The target was a DUF5043 domain-containing protein from Prevotella sp. KH2C16. Its site combined a stretch of β-strands, rich in tyrosines and acidic residues, with the neighbouring loops. The binder was a helical minibinder of 89 residues.

Target sequence: MKPRAFLLILSLFLLSLPLRAQTNYYQTTKDFHEDGYVYRCETYGGSGYLQLYNLNNKYIHVSQKYLATGKNVPMYDMTEEFEKENWTKPKCYSIVNNAFTKEQTESCRGHTLGIELYINSETGKVMEVSFDFVNFGPFAYIPVSVFRKIETQLIEGVWFVPTEGGRKLNYISLYWNQELGTQIHK

Starting binder: KDDKKEKIEKKIKLFIKKLRRRKPEESKRLIILLRQLMFALDNPTSKEALEEVADELDDVPVKTDDDDEDIEEFVKEIKELIEEIIDLF

This is the structural model for those sequences.
């Protein structure tokens, strides 16, 4: 193959590569003004790590404190905050998995999404949800609306039973990281 | 590597939970660094990326207000954890 013919073929191939469906949404700190809600992507230097959350969230930067005194919970107090139940973990994983299309699930294989719940310490209801992941991975190509769907469904569909120790706190929380398609037993 | 990776991630999550009980000005940057480390374990990464996170930890000011000497020891524990992570690569 002559060099000019090779460059021409390579140029045509490169022109066909962008499928226009691939937008990296989360390269810098910014707000996403959607219809009926605002999300914030918060990046941390050049690390690629980011947090993605509803701008109305109030607990993402708030320490855990005792409601009665306002004092921070001691770092080494590992009292359980909520009761372990067989249905909540499978439900949380299912809500996350079901928010992605089959194509999106395949593109995210081998990578994890971090999910954090901020839970009302009196009622056990989910108040707020935040997400974290890296912007050099496949979750960076997932539009905000998918995360909003997860947020809404977790708030509406999951609740916990706070322990006596958990009810003393300004909020209780749960964090997990999830590879899409992971099935949870019990 | 699988078992060691899982143990390290569990330790990171425990450290983050402890740090949420500190003042945000003391803990936020450490929490972010720990989450960066956790995602480095879960995603394709390089030794150089892990070393950059370790360098950022060296630059975190360890400010001890009143009753906060535990944060200095906690930073030491985090540095030891980073050495374990680097040894995986």
């Amino acid at each position: 193959m002559k060099p000019r013919a090779f460059l021409l073929i390579l140029s045509l191939f490169l022109l066909s590569l962008p499928l226009r469906a691939q937008t990296n949404y989360y390269q810098t700190t910014k707000d996403f003004h959607e219809d009926g809600y605002v999300y914030r992507c918060e990046t941390y230097g050049g690390s690629g790590y980011l947090q993605l959350y509803n701008l109305n969230n109030k607990y993402i930067h708030v320490s855990q404190k005792y409601l009665a005194t306002g004092k921070n919970v001691p770092m080494y107090d590992m009292t359980e905050e909520f009761e372990k139940e067989n249905w909540t973990k499978p439900k949380c994983y299912s809500i996350v998995n079901n928010a992605f299309t089959k194509e999106q699930t395949e593109s995210c294989r081998g990578h994890t999404l971090g999910i954090e719940l901020y839970i009302n310490s009196e009622t056990g209801k989910v108040m707020e949800v935040s997400f974290d992941f890296v912007n050099f991975g496949p979750f960076a190509y997932i539009p905000v609306s998918v995360f909003r769907k997860i947020e809404t469904q977790l708030i509406e569909g999951v609740w916990f039973v706070p322990t006596e120790g958990g009810r003393k706190l300004n909020y209780i929380s749960l964090y997990w990281n999830q590879e899409l398609g992971t099935q949870i037993h019990k | 590597k699988d078992d060691k990776k899982e143990k390290i991630e569990k330790k990171i999550k425990l450290f983050i939970k402890k740090l949420r009980r500190r003042k945000p000005e003391e803990s936020k940057r450490l929490i972010i660094l720990l989450r960066q480390l956790m995602f480095a374990l879960d995603n394709p990464t390089s030794k150089e990326a892990l070393e950059e996170v370790a360098d950022e930890l060296d630059d975190v000011p360890v400010k001890t207000d009143d009753d906060d000497e535990d944060i200095e020891e906690f930073v030491k524990e985090i540095k030891e954890l980073i050495e374990e992570i680097i040894d995986l690569f």

Every structure and binding outcome here was predicted computationally, and none was measured in an experiment.

At the start, binder helix 1 lay against the target loop carrying M75 and M78. Its K17 and R21 paired with target E81, and its R20 with target E116. From helix 2, R35 paired with target E116 and D132, while I32 and F39 rested on the strands. Each mutant was built on and compared with the reference, the best design up to that point.

## Mutant 1: F39Y

Put simply, F39Y was predicted to make the binder stick less tightly. Binder F39 had nestled against target Y49, D132, F133 and V134. The tyrosine kept V134 but otherwise moved to target F136 and a hydrogen bond with H111, suggesting that the added hydroxyl fitted the original spot less well. F39 stayed.

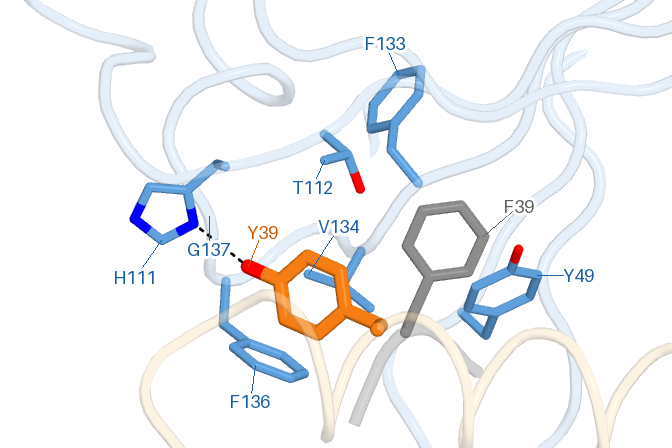
F39Y, with the old side chain gray, the new one orange, and target residues including Y49, H111 and F136 blue. The close-ups each come from a single predicted structure, whose polar contacts are dashed; a bond that most other predictions lack is treated as absent in the text.

## Mutant 2: K13D, I32L

When K13D and I32L were introduced, the modelled complex was weaker. Binder K13 had lain on target Y175 and hydrogen-bonded to N177, whereas the shorter aspartate only grazed N177. Binder L32 kept target Y44 and Y49 and added Q51. Position 13 seemed the likelier cause, though it was not isolated. Neither mutation was kept.

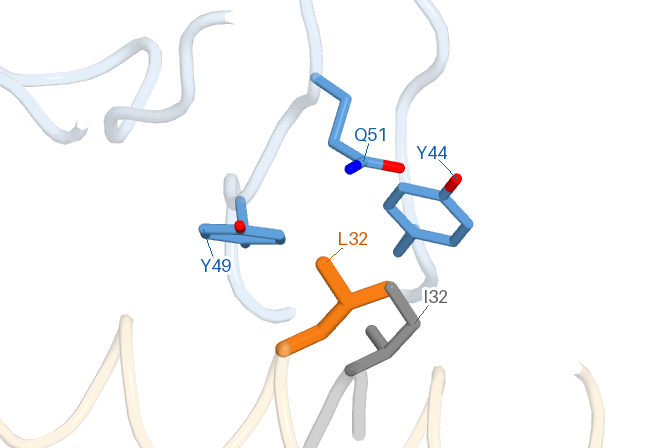
I32L beside target Y44, Y49 and Q51.

## Mutant 3: K17R, R20K

Carrying K17R and R20K, the binder was predicted to be stronger than the reference. Both swaps conserved charge, and the salt bridges to target E81 and E116 survived. Binder K20 even gave up a hydrogen bond to target Y118, so the contacts did not explain the gain. This mutant became the reference.

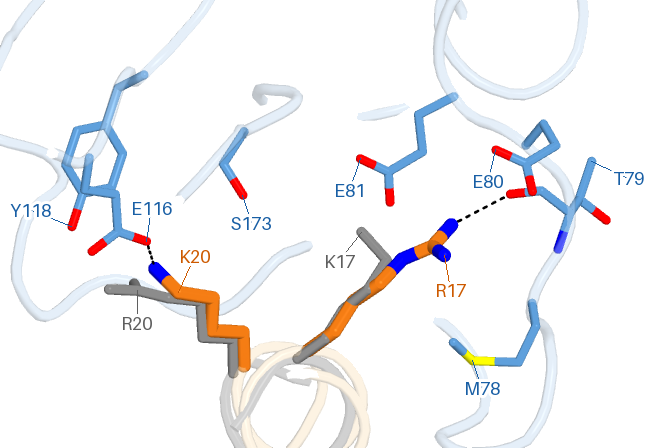
R20K and K17R near target M78, E81, E116 and Y118.

## Mutant 4: K20L

For the K20L mutant, the computed strength of binding shrank. Leucine preserved the main-chain hydrogen bond to target Q64 but had no charge to pair with target E116. Losing that salt bridge probably accounted for the decline, and K20 stayed.

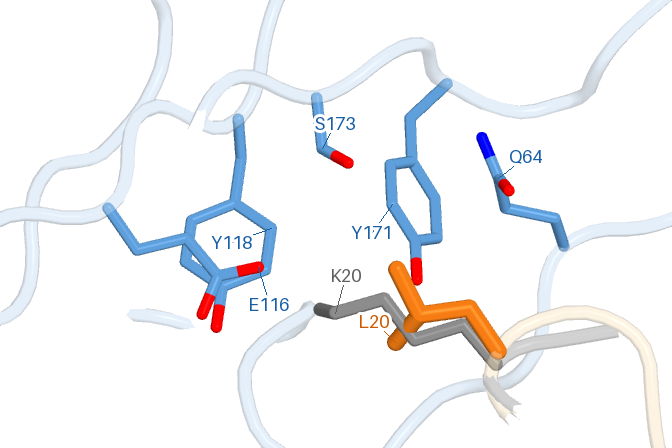
K20L among target Q64, E116 and Y118.

## Mutant 5: R21E

R21E made the binder stick far less tightly in the prediction. Binder R21 had tied together target Q64, N72, V73, M75 and D77 while pairing with E81. The mutant could not be placed reliably, so its contacts were unknown, but repulsion from target E81 was a plausible cause. R21 stayed.

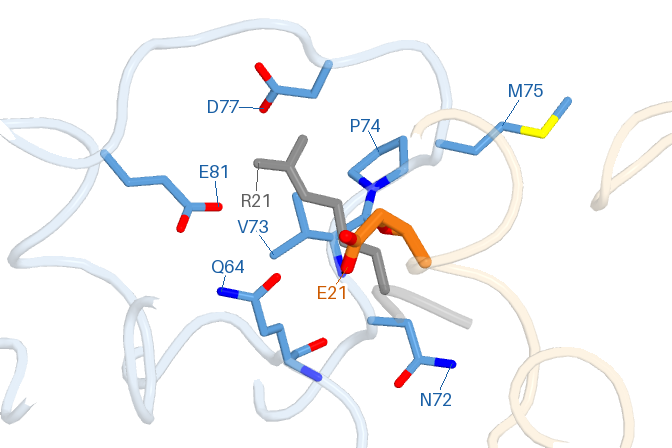
R21E with target Q64, N72, D77 and E81.

## Mutant 6: N43H, D70N

When N43H and D70N went in, the predicted complex was much weaker. At binder position 43, a hydrogen bond to target H111 gave way to packing against H111 and V134, with F136 retained. Binder residue 70 made no lasting contact in either form, although it lost its charge. The two effects could not be separated, and both mutations were dropped.

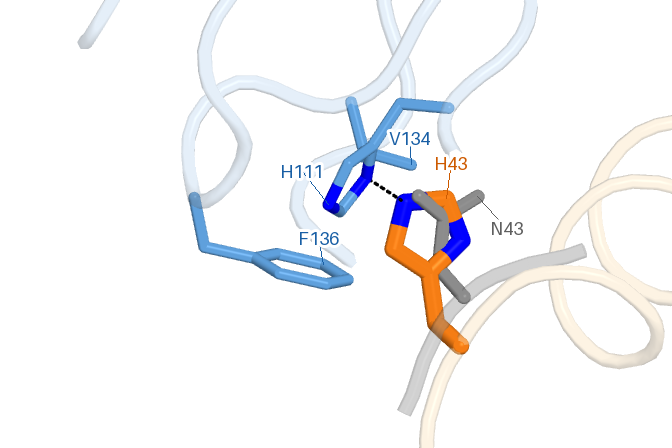
N43H next to target H111, V134 and F136.

## Mutant 7: F39Y, N43T, D70E, E73K

With F39Y, N43T, D70E and E73K, the binder was expected to be weaker than the reference. This time binder Y39 held the phenylalanine's place and added hydrogen bonds to target G114 and D132. Binder E70 reached target M75 and Y76, and binder K73 brushed that same tyrosine, but T43 lacked the hydrogen bond to target H111. The new polar contacts may not have repaid the cost of shedding water. Nothing was carried forward.

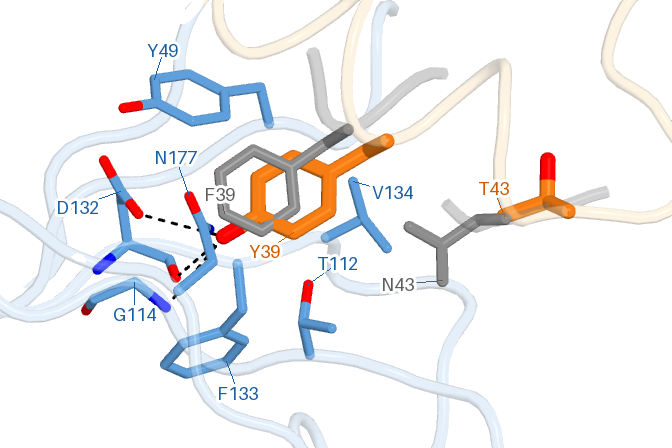
F39Y and N43T with target Y49, G114, D132 and V134.

## Mutant 8: E9Y

For the E9Y mutant, predicted binding persisted at about the same strength. Neither glutamate nor tyrosine engaged the target steadily from this helix 1 position, which probably explained the tolerance. The reference was unchanged.

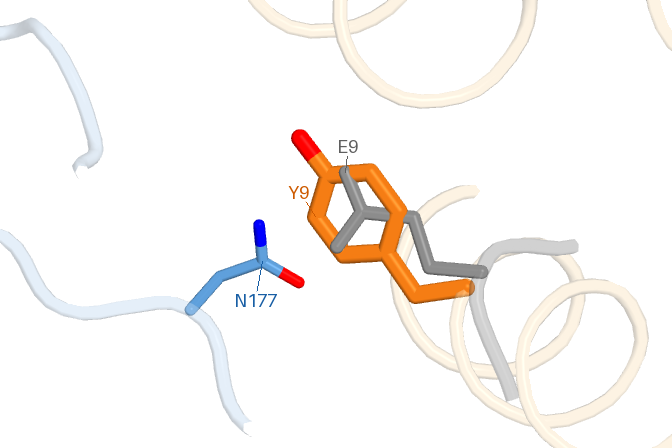
E9Y with target N177.

## Mutant 9: I32L, D42E, N43L, F74L

Together, I32L, D42E, N43L and F74L were predicted to loosen the binder's hold greatly. Binder L32 kept its tyrosine neighbours, and binder E42 still hydrogen-bonded to target T112. However, L43 could not hydrogen-bond to target H111, and L74 only skimmed target M75, where phenylalanine had covered M75 and Y76. Either loss could have contributed, and the set was discarded.

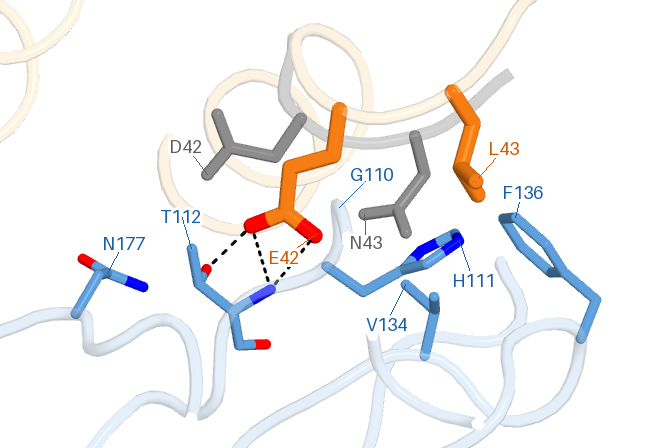
D42E and N43L near target H111, T112 and F136.

## Mutant 10: K18R, R22D

When K18R and R22D were introduced, the computed complex was weaker. Binder residue 18 traded target M78 for Y76, and both mutated residues still touched target M75. Reversing a charge near the acidic target loop may have hurt, but the contacts gave no clear answer. Neither mutation was kept.

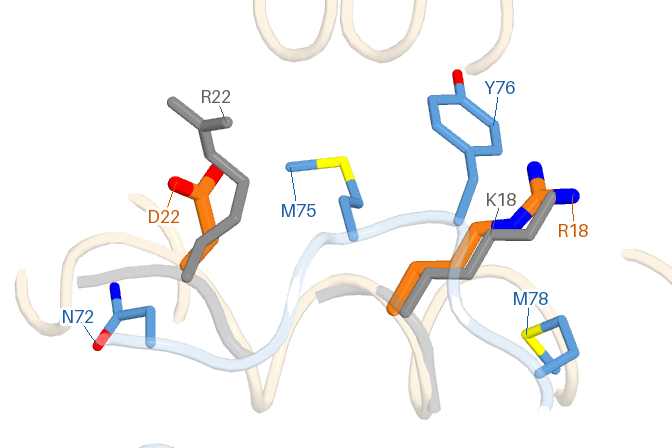
K18R and R22D beside target M75, Y76 and M78.

## Mutant 11: K20I, D42E

Carrying K20I and D42E, the binder was predicted to be far weaker than the reference, and no dependable bound arrangement emerged. Isoleucine could not have replaced the salt bridge from binder K20 to target E116, though lengthening binder D42, which had hydrogen-bonded to target T112, may also have mattered. Both were dropped.

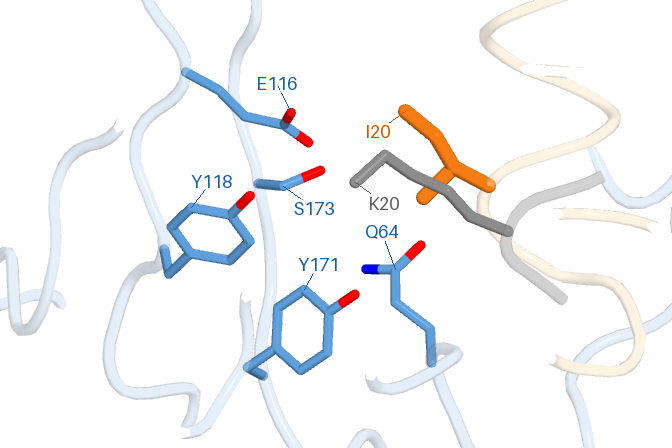
K20I with target Q64, E116 and Y118.

## Mutant 12: L19A

For the L19A mutant, the modelled strength of binding grew. Neither side chain had a lasting contact with the target. Nearby, the backbone of binder R22 gained hydrogen bonds to target S63 and N72, while binder K13 let go of target Y175 and N177, and binder K18 of target M78. The smaller residue may have let the end of helix 1 settle differently. L19A joined the reference.

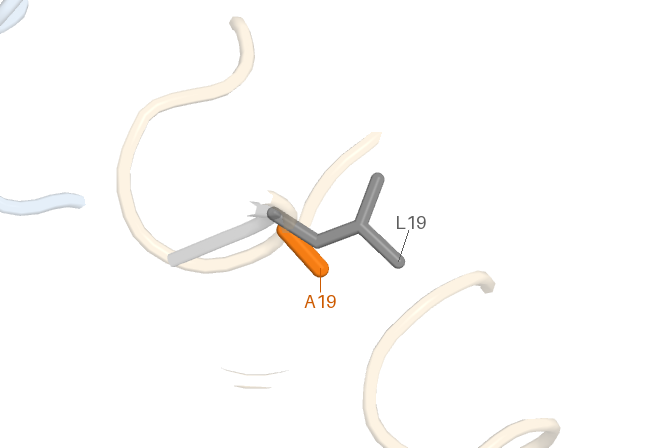
L19A, with no target residue close enough to draw.

## Mutant 13: R17F, N43V, E52S, F74W

In short, R17F, N43V, E52S and F74W made the modelled binder stick far less tightly. Binder F17 kept target M78 but lost arginine's bonds to T79 and E81, and binder V43 lost the hydrogen bond to target H111. Binder W74 stayed on target M75, and S52 remained off the interface. The binder also shifted, breaking hydrogen bonds to target Q64 and N72. No single mutation could be blamed, and none was kept.

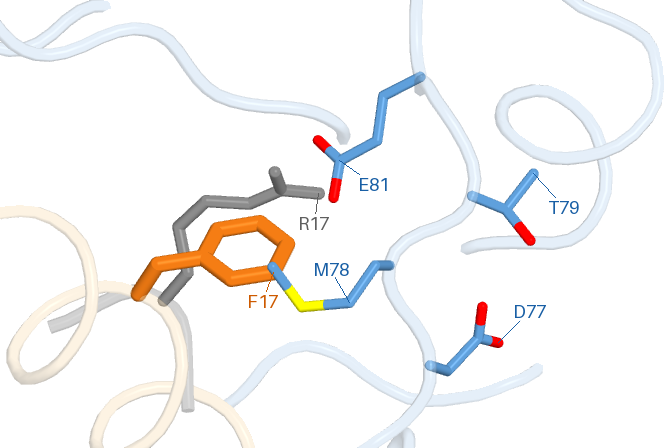
R17F near target M78, T79 and E81.

## Mutant 14: P24G, K28I, I32A, F39Y

When P24G, K28I, I32A and F39Y were combined, the predicted complex was about as tight as before. Binder I28 lost the salt bridge to target E42, A32 lost target Y44, and Y39 moved to target H111 and F136, while G24 stayed marginal. In a shifted pose, binder R17 left target E81 and joined binder I16 on target Y175, perhaps offsetting the losses. The reference stood.

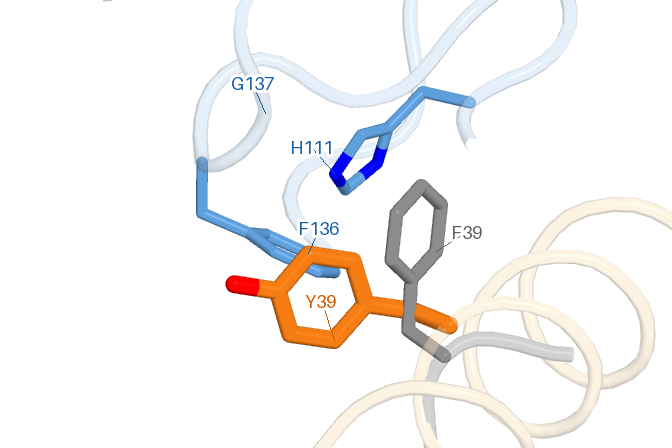
F39Y by target H111 and F136, with the old binder laid onto the new pose.

## Mutant 15: K20Y

Bearing K20Y, the binder was expected to be much weaker than the reference. The tyrosine kept the main-chain link to target Q64 and hydrogen-bonded to E116 and Y118, but the salt bridge was gone. A bulky, neutral donor was apparently a poor substitute for a positive charge, and K20 stayed.

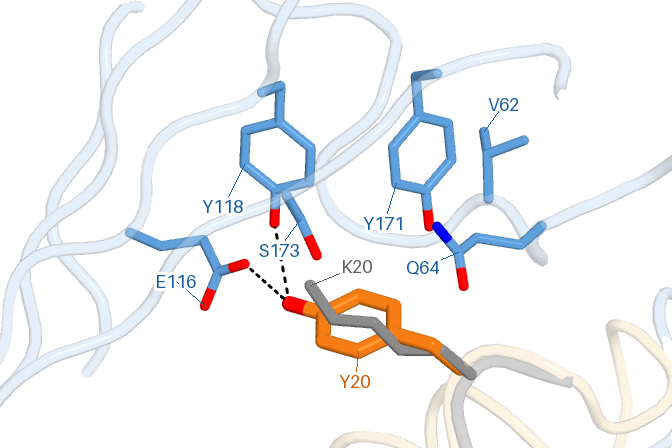
K20Y among target Q64, E116 and Y118.

## Mutant 16: R17F, K23R, P24E, V62F

For the mutant with R17F, K23R, P24E and V62F, predicted binding strengthened. Binder P24 had hardly reached target S63. Glutamate lay against target V62 and S63, hydrogen-bonded with S63 and formed a salt bridge to K65. Unlike proline, it offered both a backbone NH and a charge.

Binder F17 rested on target M78 and E81 without the former salt bridge, while binder R23 stayed peripheral and F62 made no steady contact. The contacts pointed to P24E, but no mutant isolated it. All four mutations entered the reference.

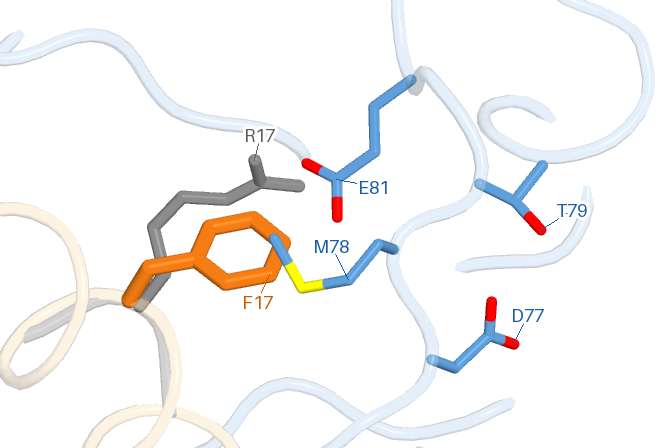
R17F with target D77, M78 and E81.

## Mutant 17: E24Q, F39Y

Put simply, E24Q and F39Y were predicted to make the binder stick far less tightly. Its position on the target became uncertain. Glutamine removed the charge that had paired with target K65, and tyrosine may have disturbed the packing against target Y49 and F133. Both mutations were dropped.

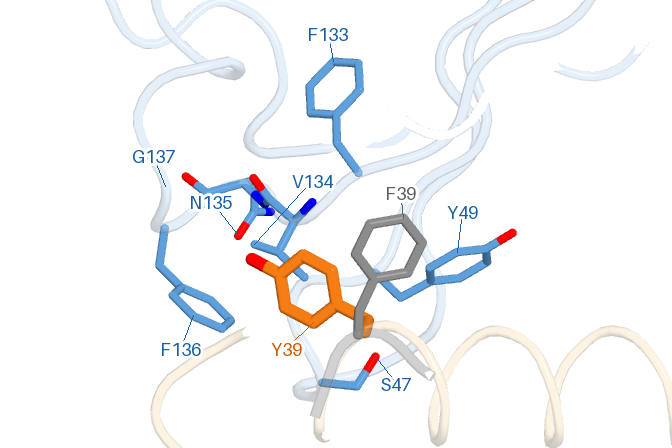
F39Y near target Y49, F133 and V134, with the mutant laid onto the earlier design's pose.

## Mutant 18: K13E

When K13E was introduced, the modelled complex was weaker. Binder K13 had only grazed target N177, whereas glutamate lay against W176 and N177 and hydrogen-bonded to the latter's backbone. Elsewhere, binder Q36 lost its packing on target S47, and binder M38 moved from target Y175 to N177. These mixed changes did not clearly explain the decline. K13 stayed.

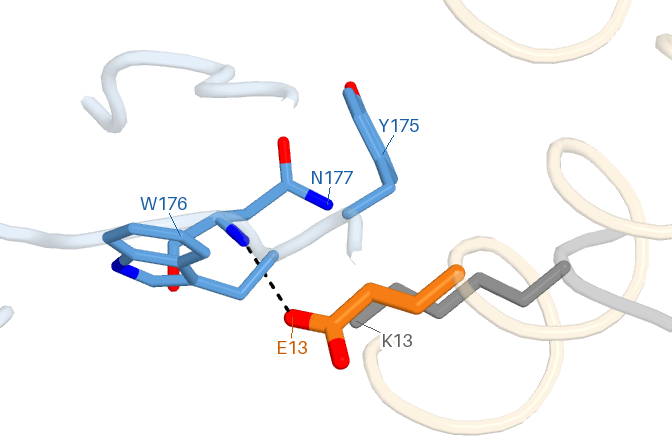
K13E beside target Y175, W176 and N177.

## The final design

The best design was mutant 16, which differed from the start by K17F, L19A, R20K, K23R, P24E and V62F. It was predicted to bind far better than the starting binder, with a confidently modelled interface.

Final binder: KDDKKEKIEKKIKLFIFKAKRRREEESKRLIILLRQLMFALDNPTSKEALEEVADELDDVPFKTDDDDEDIEEFVKEIKELIEEIIDLF

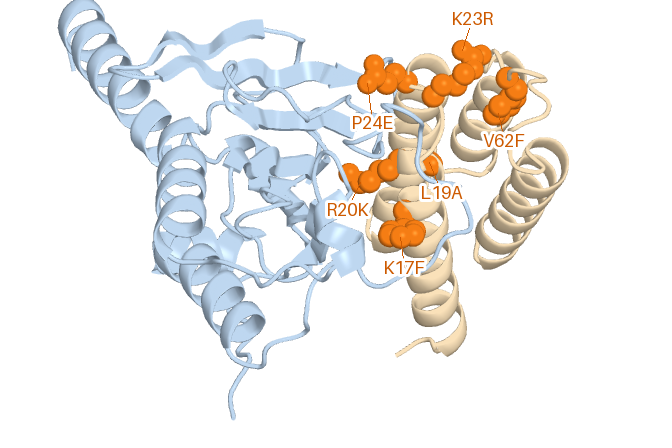
The whole final complex, with the target pale blue, the binder pale orange and side chains that differ from the start as orange spheres.

## What the target wanted

The predictions favored positive side chains facing the target's acids: binder K20 at target E116, and binder R21 at target E81 and the adjoining loop. Binder R35 likewise paired with target E116 and D132, although it was never varied. On the strands, the predictions favored phenylalanine at binder position 39, followed by an asparagine at 43 that could hydrogen-bond to target H111. Every replacement of N43 fared worse, though always alongside other mutations.

Around the end of binder helix 1, alanine was favored over leucine at 19. Glutamate at 24, facing target S63 and K65, and phenylalanine at 17, on target M78, were favored as part of a group.

The clearest things to avoid were neutral side chains at binder position 20 and acidic ones at 21 or 13. Tyrosine at 39 never appeared in an improved design, and extra hydrogen bonds alone were no guarantee of tighter predicted binding.